The target is the co-chaperone DjlA N-terminal domain-containing protein from Chromatiaceae.

Target sequence: MSTLELTPYPDNSAEALLRVITLFIVSDGEVADGEVEILDDLGVFETLGVDHNRFAEVFDAYCDDLIAHAGTSRYVGLNDLEWIDAVLAPVTEVSRRRMLARVLLLVARADGHFADSELAIYRRILERWEIDLDSLAEAD

Starting minibinder sequence: SRQRFFWQFLEWYPEARRSGRFTREAFERFLEDYIEEYGEDPEEFYRELRGSQAYALFEWFLRRQ

Here is the predicted structure of the unmutated complex.
């Protein structure tokens, strides 16, 4: 299902990873205060070698792509497994997958709770990236 | 509803940035337009706005311009 019109990013690029983060934080779940601020605290942008403006550009492109995908069915994209899978597909390296899965877990639990939609998306991520949740507690 | 507002924000946000009009004043105008179009109670809307994802994202990106 890679025929969806997503902005083309190189596999395992910083942009591809930032877009997964964007997918997660714009889900229809309850918003934990400080989700975007946690990204700064965790040093995500430094780790990926990008600045905040690059993240803003990825966020802008994601909004455009999501709205175009949804068309007149404005809520489809947030629960659309084909959309989620397409966003996840460019991230293929195990180390980047695991790093991002840890980041998202921390983002989602900033106040100690997953929203239902965030949990659903996170479960899909673990499934598609073949990550055992218990394994994330282990060091690499 | 919260979902409708958030989708309107996602439509508004990229254009505001591309046009160079990503400012607090423009966001306030967006909010006023939204309230008027959908007949929201302004007092209730602004009370709920502060805890919304759209507001958090707006403030975060604005601070980093």

All structures and binding outcomes described here are computational predictions, not measurements.

## Mutant 1

The first substitution is E to F at position 11, in binder helix 1, where glutamate lies against target I67 and forms a salt bridge with target R74. Relative to the starting design, which is the initial reference, predicted binding deteriorates. No reliable complex emerges, but losing the charge pair is a plausible cause.

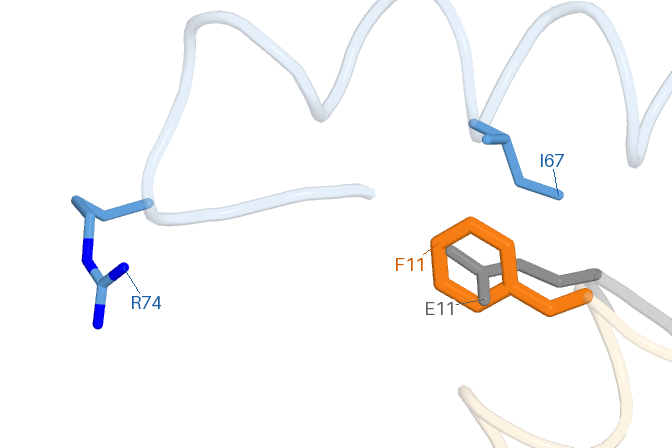
E to F at position 11 beside target I67 and R74, with the old side chain gray, the new one orange and target residues blue. Throughout, dashed lines are the polar contacts of just the one model drawn; only those that persist from model to model count as bonds in the text.

## Mutant 2

This mutant combines R to H at position 17 with F to M at position 61. Binder R17 forms a salt bridge with target D60, while F61, in binder helix 4, contacts target F55, A56 and F59. The mutant is predicted to bind far less strongly. Its placement is uncertain, and the loss of either the charge or the aromatic ring could be responsible.

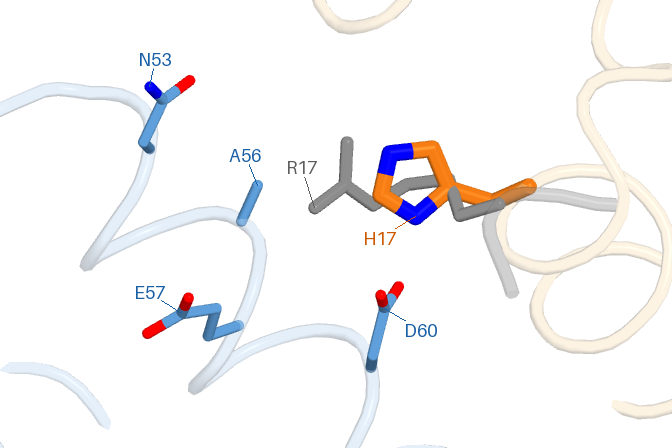
R to H at position 17, near target N53, A56, E57 and D60.

## Mutant 3

The substitution P to A at position 14 replaces a helix 1 proline that rests on target D60 and C63. The expected effect on affinity is highly beneficial, and this mutant becomes the reference. Alanine only grazes target C63, D64 and I67, while binder Y13 takes over from binder L10 in contacting C63. The gain may come from a more regular helix, since alanine can donate the backbone hydrogen bond that proline cannot.

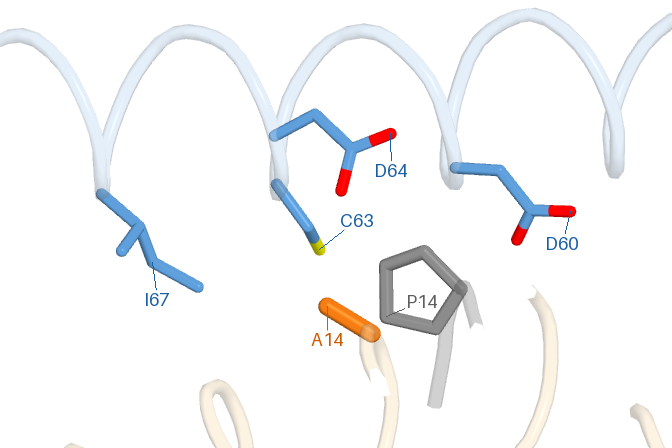
P to A at position 14, facing target D60, C63, D64 and I67.

## Mutant 4

The binder is altered by Y to Q at position 13 and R to Q at position 17. Its Y13 contacts target F59, D60 and C63 and hydrogen-bonds to D60, the salt-bridge partner of binder R17. Its modelled grip is greatly loosened. No dependable structure results, but glutamine offers neither a ring nor a charge, so both changes may undermine the site around D60.

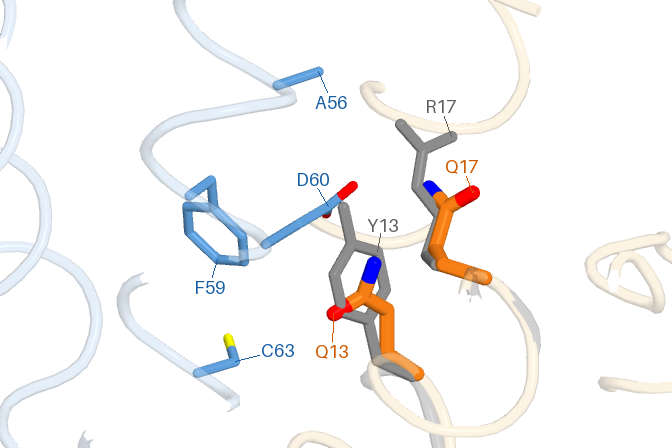
Y to Q at position 13 and R to Q at position 17, overlaid on the reference pose near target A56, F59, D60 and C63.

## Mutant 5

The substitution E to R at position 59 reverses the charge of a binder helix 4 residue with no persistent target contact. Predicted binding is impaired. Arginine finds no lasting partner either, and binder Q3 loses its packing against target Y75. The contacts do not explain how this distant change arises.

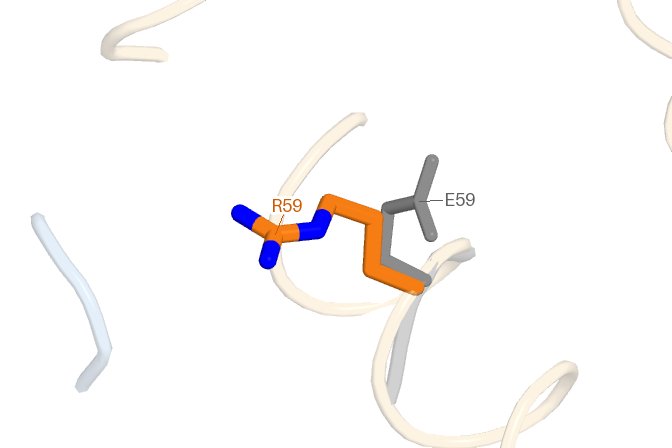
E to R at position 59, with no target residue close enough to draw.

## Mutant 6

Here L to Y at position 10 accompanies E to T at position 11. The leucine touches target V26, and the glutamate engages target I67 and R74. Relative to the reference, computed binding deteriorates sharply. The complex is poorly defined; the lost salt bridge may matter, as in mutant 1, and the larger tyrosine may add crowding.

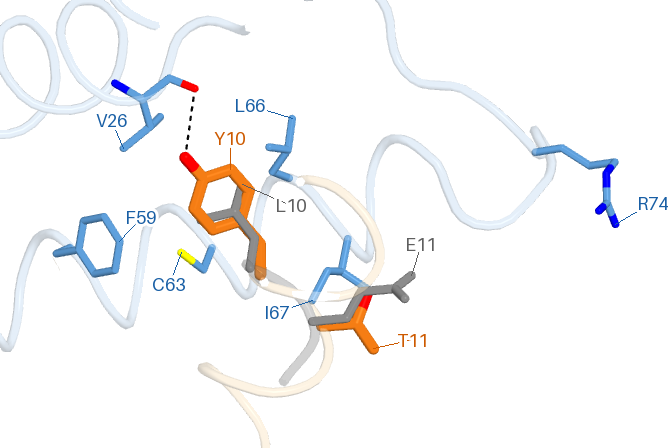
L to Y at position 10 and E to T at position 11, among target V26, F59, C63, L66, I67 and R74.

## Mutant 7

This mutant pairs G to Y at position 51 with Q to S at position 53. The glycine, in helix 3, brushes target D33, and the glutamine hydrogen-bonds to target E35 and the backbone of target I25. The mutant is expected to bind much less strongly. Its pose is unresolved: serine may be too short for those bonds, or tyrosine too bulky to replace glycine.

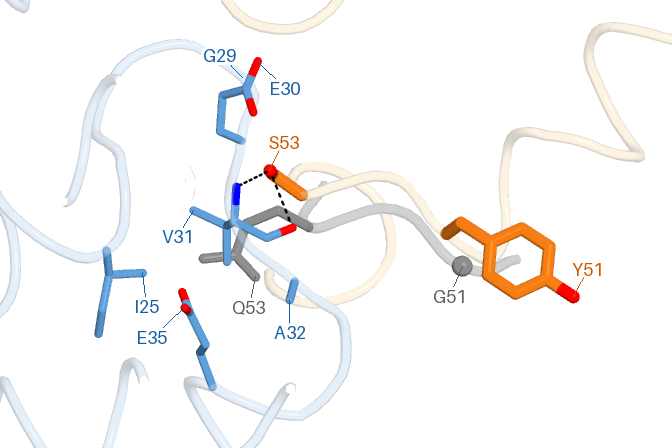
G to Y at position 51 and Q to S at position 53, near target I25, G29 to A32, and E35.

## Mutant 8

The substitution R to N at position 17 changes only the arginine paired with target D60. The predicted effect on affinity is severely detrimental. Although the new contacts are unknown, a short, neutral amide seems unable to stand in for a long, positively charged side chain.

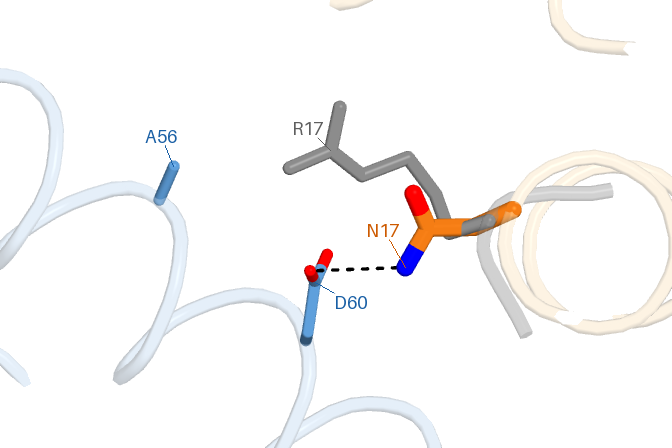
R to N at position 17, beside target A56 and D60.

## Mutant 9

The binder is altered by I to F at position 35, a helix 2 site without stable target contact. Its modelled grip is greatly loosened, and no trustworthy pose is found. Interface contacts offer no explanation, though the larger ring might disturb the binder's own fold.

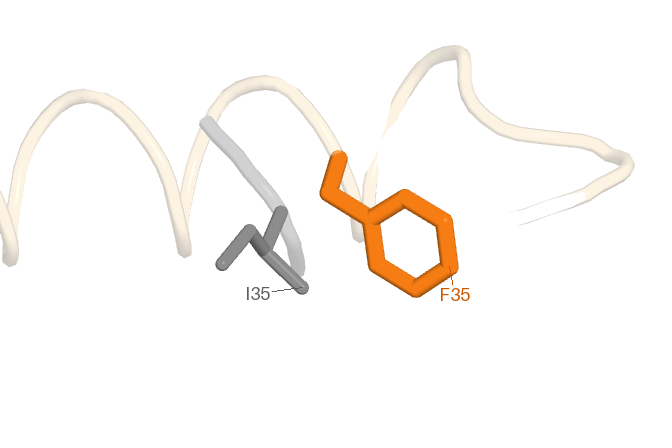
I to F at position 35, with no target residue within drawing range.

## Mutant 10

Here A to M at position 14 accompanies W to D at position 60. The alanine skims target C63, D64 and I67, whereas the tryptophan nestles among target V36, E37, F45, H52 and F55 and hydrogen-bonds to D40. Predicted binding is heavily impaired, with no settled arrangement. Aspartate probably sacrifices packing and repels target E37 and D40, although methionine may also contribute.

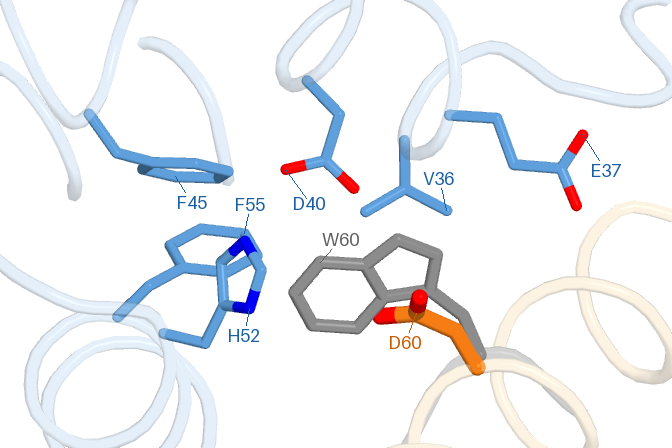
W to D at position 60, overlaid on the reference pose among target V36, E37, D40, F45, H52 and F55.

## Mutant 11

The substitution A to L at position 14 enlarges the side chain lightly touching target C63, D64 and I67. Relative to the reference, computed binding deteriorates. Leucine packs against target D60, C63 and D64, and binder W60 gains a hydrogen bond to the backbone of target V36. However, binder L10, E11 and Y13 lose their packing with target V26, I67 and C63, respectively, suggesting that bulk here displaces its neighbours.

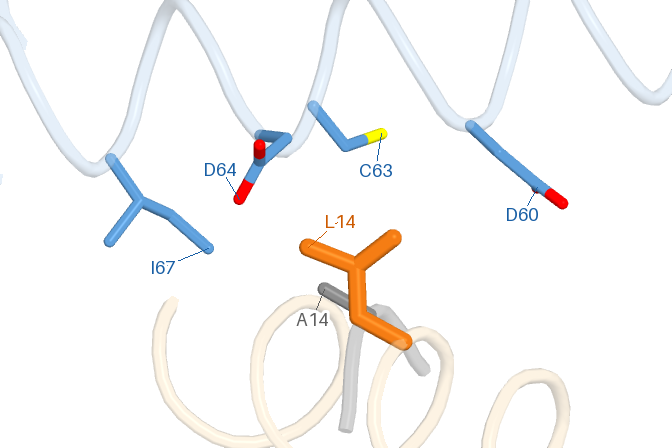
A to L at position 14, facing target D60, C63, D64 and I67.

## Mutant 12

The substitution F to P at position 6 replaces a helix 1 ring lying against target V26 and G29. This mutant is predicted to bind far less strongly. It cannot be placed with confidence, and proline probably both reduces hydrophobic contact and distorts the helix.

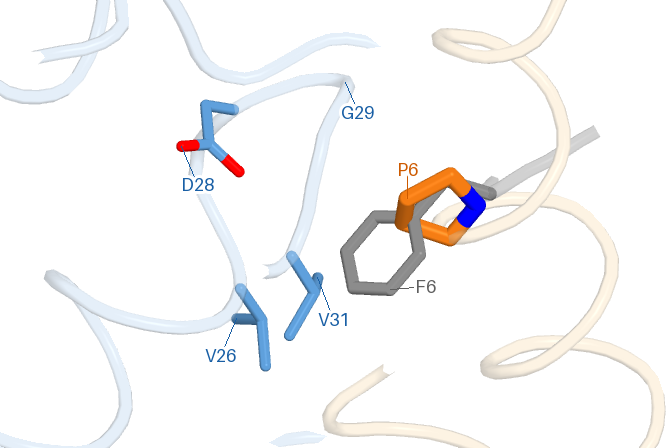
F to P at position 6, near target V26, D28, G29 and V31.

## Mutant 13

With R to M at position 17, the partner of target D60 stays long but becomes neutral. The expected effect on affinity is strongly detrimental. No reliable complex is obtained, but together with mutant 8 this suggests that the site needs arginine's charged group, not merely its length.

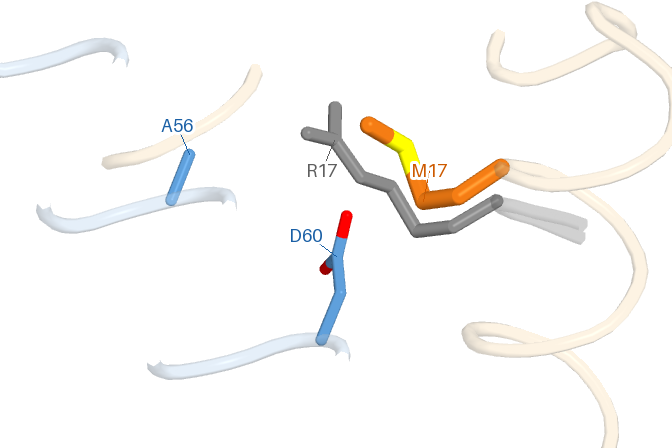
R to M at position 17, beside target A56 and D60.

## Mutant 14

The binder is altered by Q to R at position 3 and A to S at position 26. The glutamine touches and hydrogen-bonds to target Y75; the alanine, in helix 2, has no sustained target contact. The modelled grip is tightened, and both substitutions pass into the new reference. Arginine only brushes target D28, N79 and S117, and serine gains no steady partner. Attraction to the acidic D28 may help, but neither substitution can be credited alone.

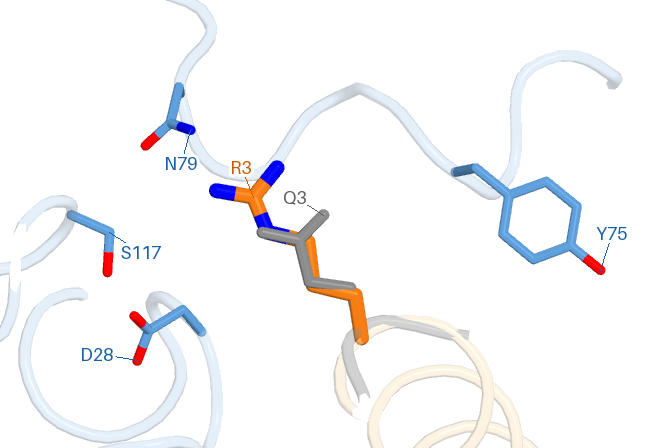
Q to R at position 3, near target D28, Y75, N79 and S117.

## Mutant 15

The substitution W to E at position 7 replaces a helix 1 ring seated against target L66, I67, A70 and R74. Predicted binding is severely impaired. The new geometry is uncertain, but a carboxylate is presumably a poor match for this largely hydrophobic patch, despite the nearby R74.

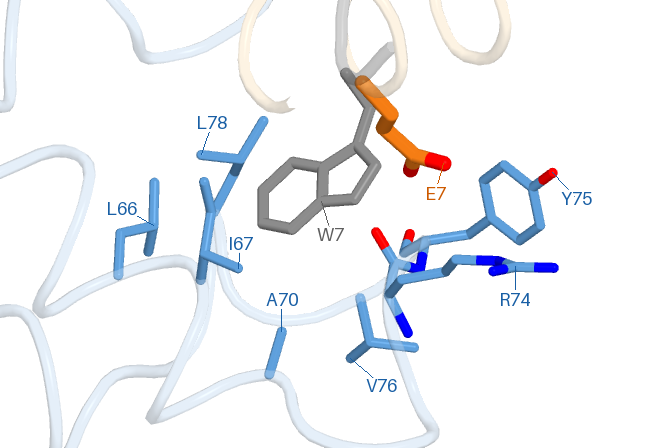
W to E at position 7, overlaid on the reference pose near target L66, I67, A70, R74 to V76, and L78.

## Mutant 16

The substitution W to Y at position 60 exchanges a ring that contacts target V36, E37, F45, H52 and F55 and, in this reference, hydrogen-bonds to E37. Computed binding improves, making this mutant the reference. Tyrosine keeps V36, E37 and F55, gives up F45 and H52, and both touches and hydrogen-bonds to target D40. Binder L57 also reaches target V36, so the smaller ring may let helix 4 sit more snugly.

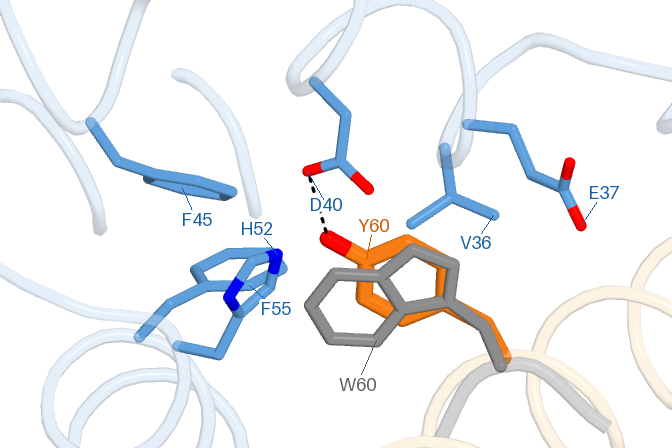
W to Y at position 60, among target V36, E37, D40, F45, H52 and F55.

## The resulting design

Mutant 16 is the best design overall and is predicted to bind far better than the start. It carries Q to R at position 3, P to A at position 14, A to S at position 26 and W to Y at position 60.

Final sequence: SRRRFFWQFLEWYAEARRSGRFTRESFERFLEDYIEEYGEDPEEFYRELRGSQAYALFEYFLRRQ

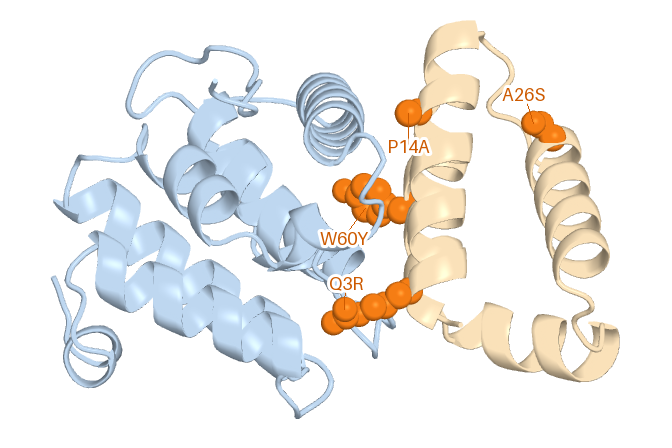
The final complex, with the target pale blue, the binder pale orange and side chains that differ from the start as orange spheres.

The predictions favor a binder that covers the target's hydrophobic patches with mostly aromatic side chains from helices 1 and 4. Binder F6 meets target V26, binder W7 covers target L66, I67 and A70, and binder Y13, L57 and F61 gather around target F59. At binder position 60, tyrosine is preferred to tryptophan, and at position 14, small, helix-forming alanine is preferred to proline or leucine.

They also favor complementary charges around this core. In the final model, binder R3, R17, R18, R63 and R64 pair with target D28, D60, D64, E37 and D40, respectively, although only R17 is tested alone. Binder E11 pairs with target R74, and binder Q53 hydrogen-bonds to the backbone of target I25.

The predictions disfavor proline at binder positions 6 and 14, loss of charge at 11 or 17, and acids in place of the interface rings. Sites without steady target contact also call for care, since phenylalanine at 35 and arginine at 59 both weaken predicted binding.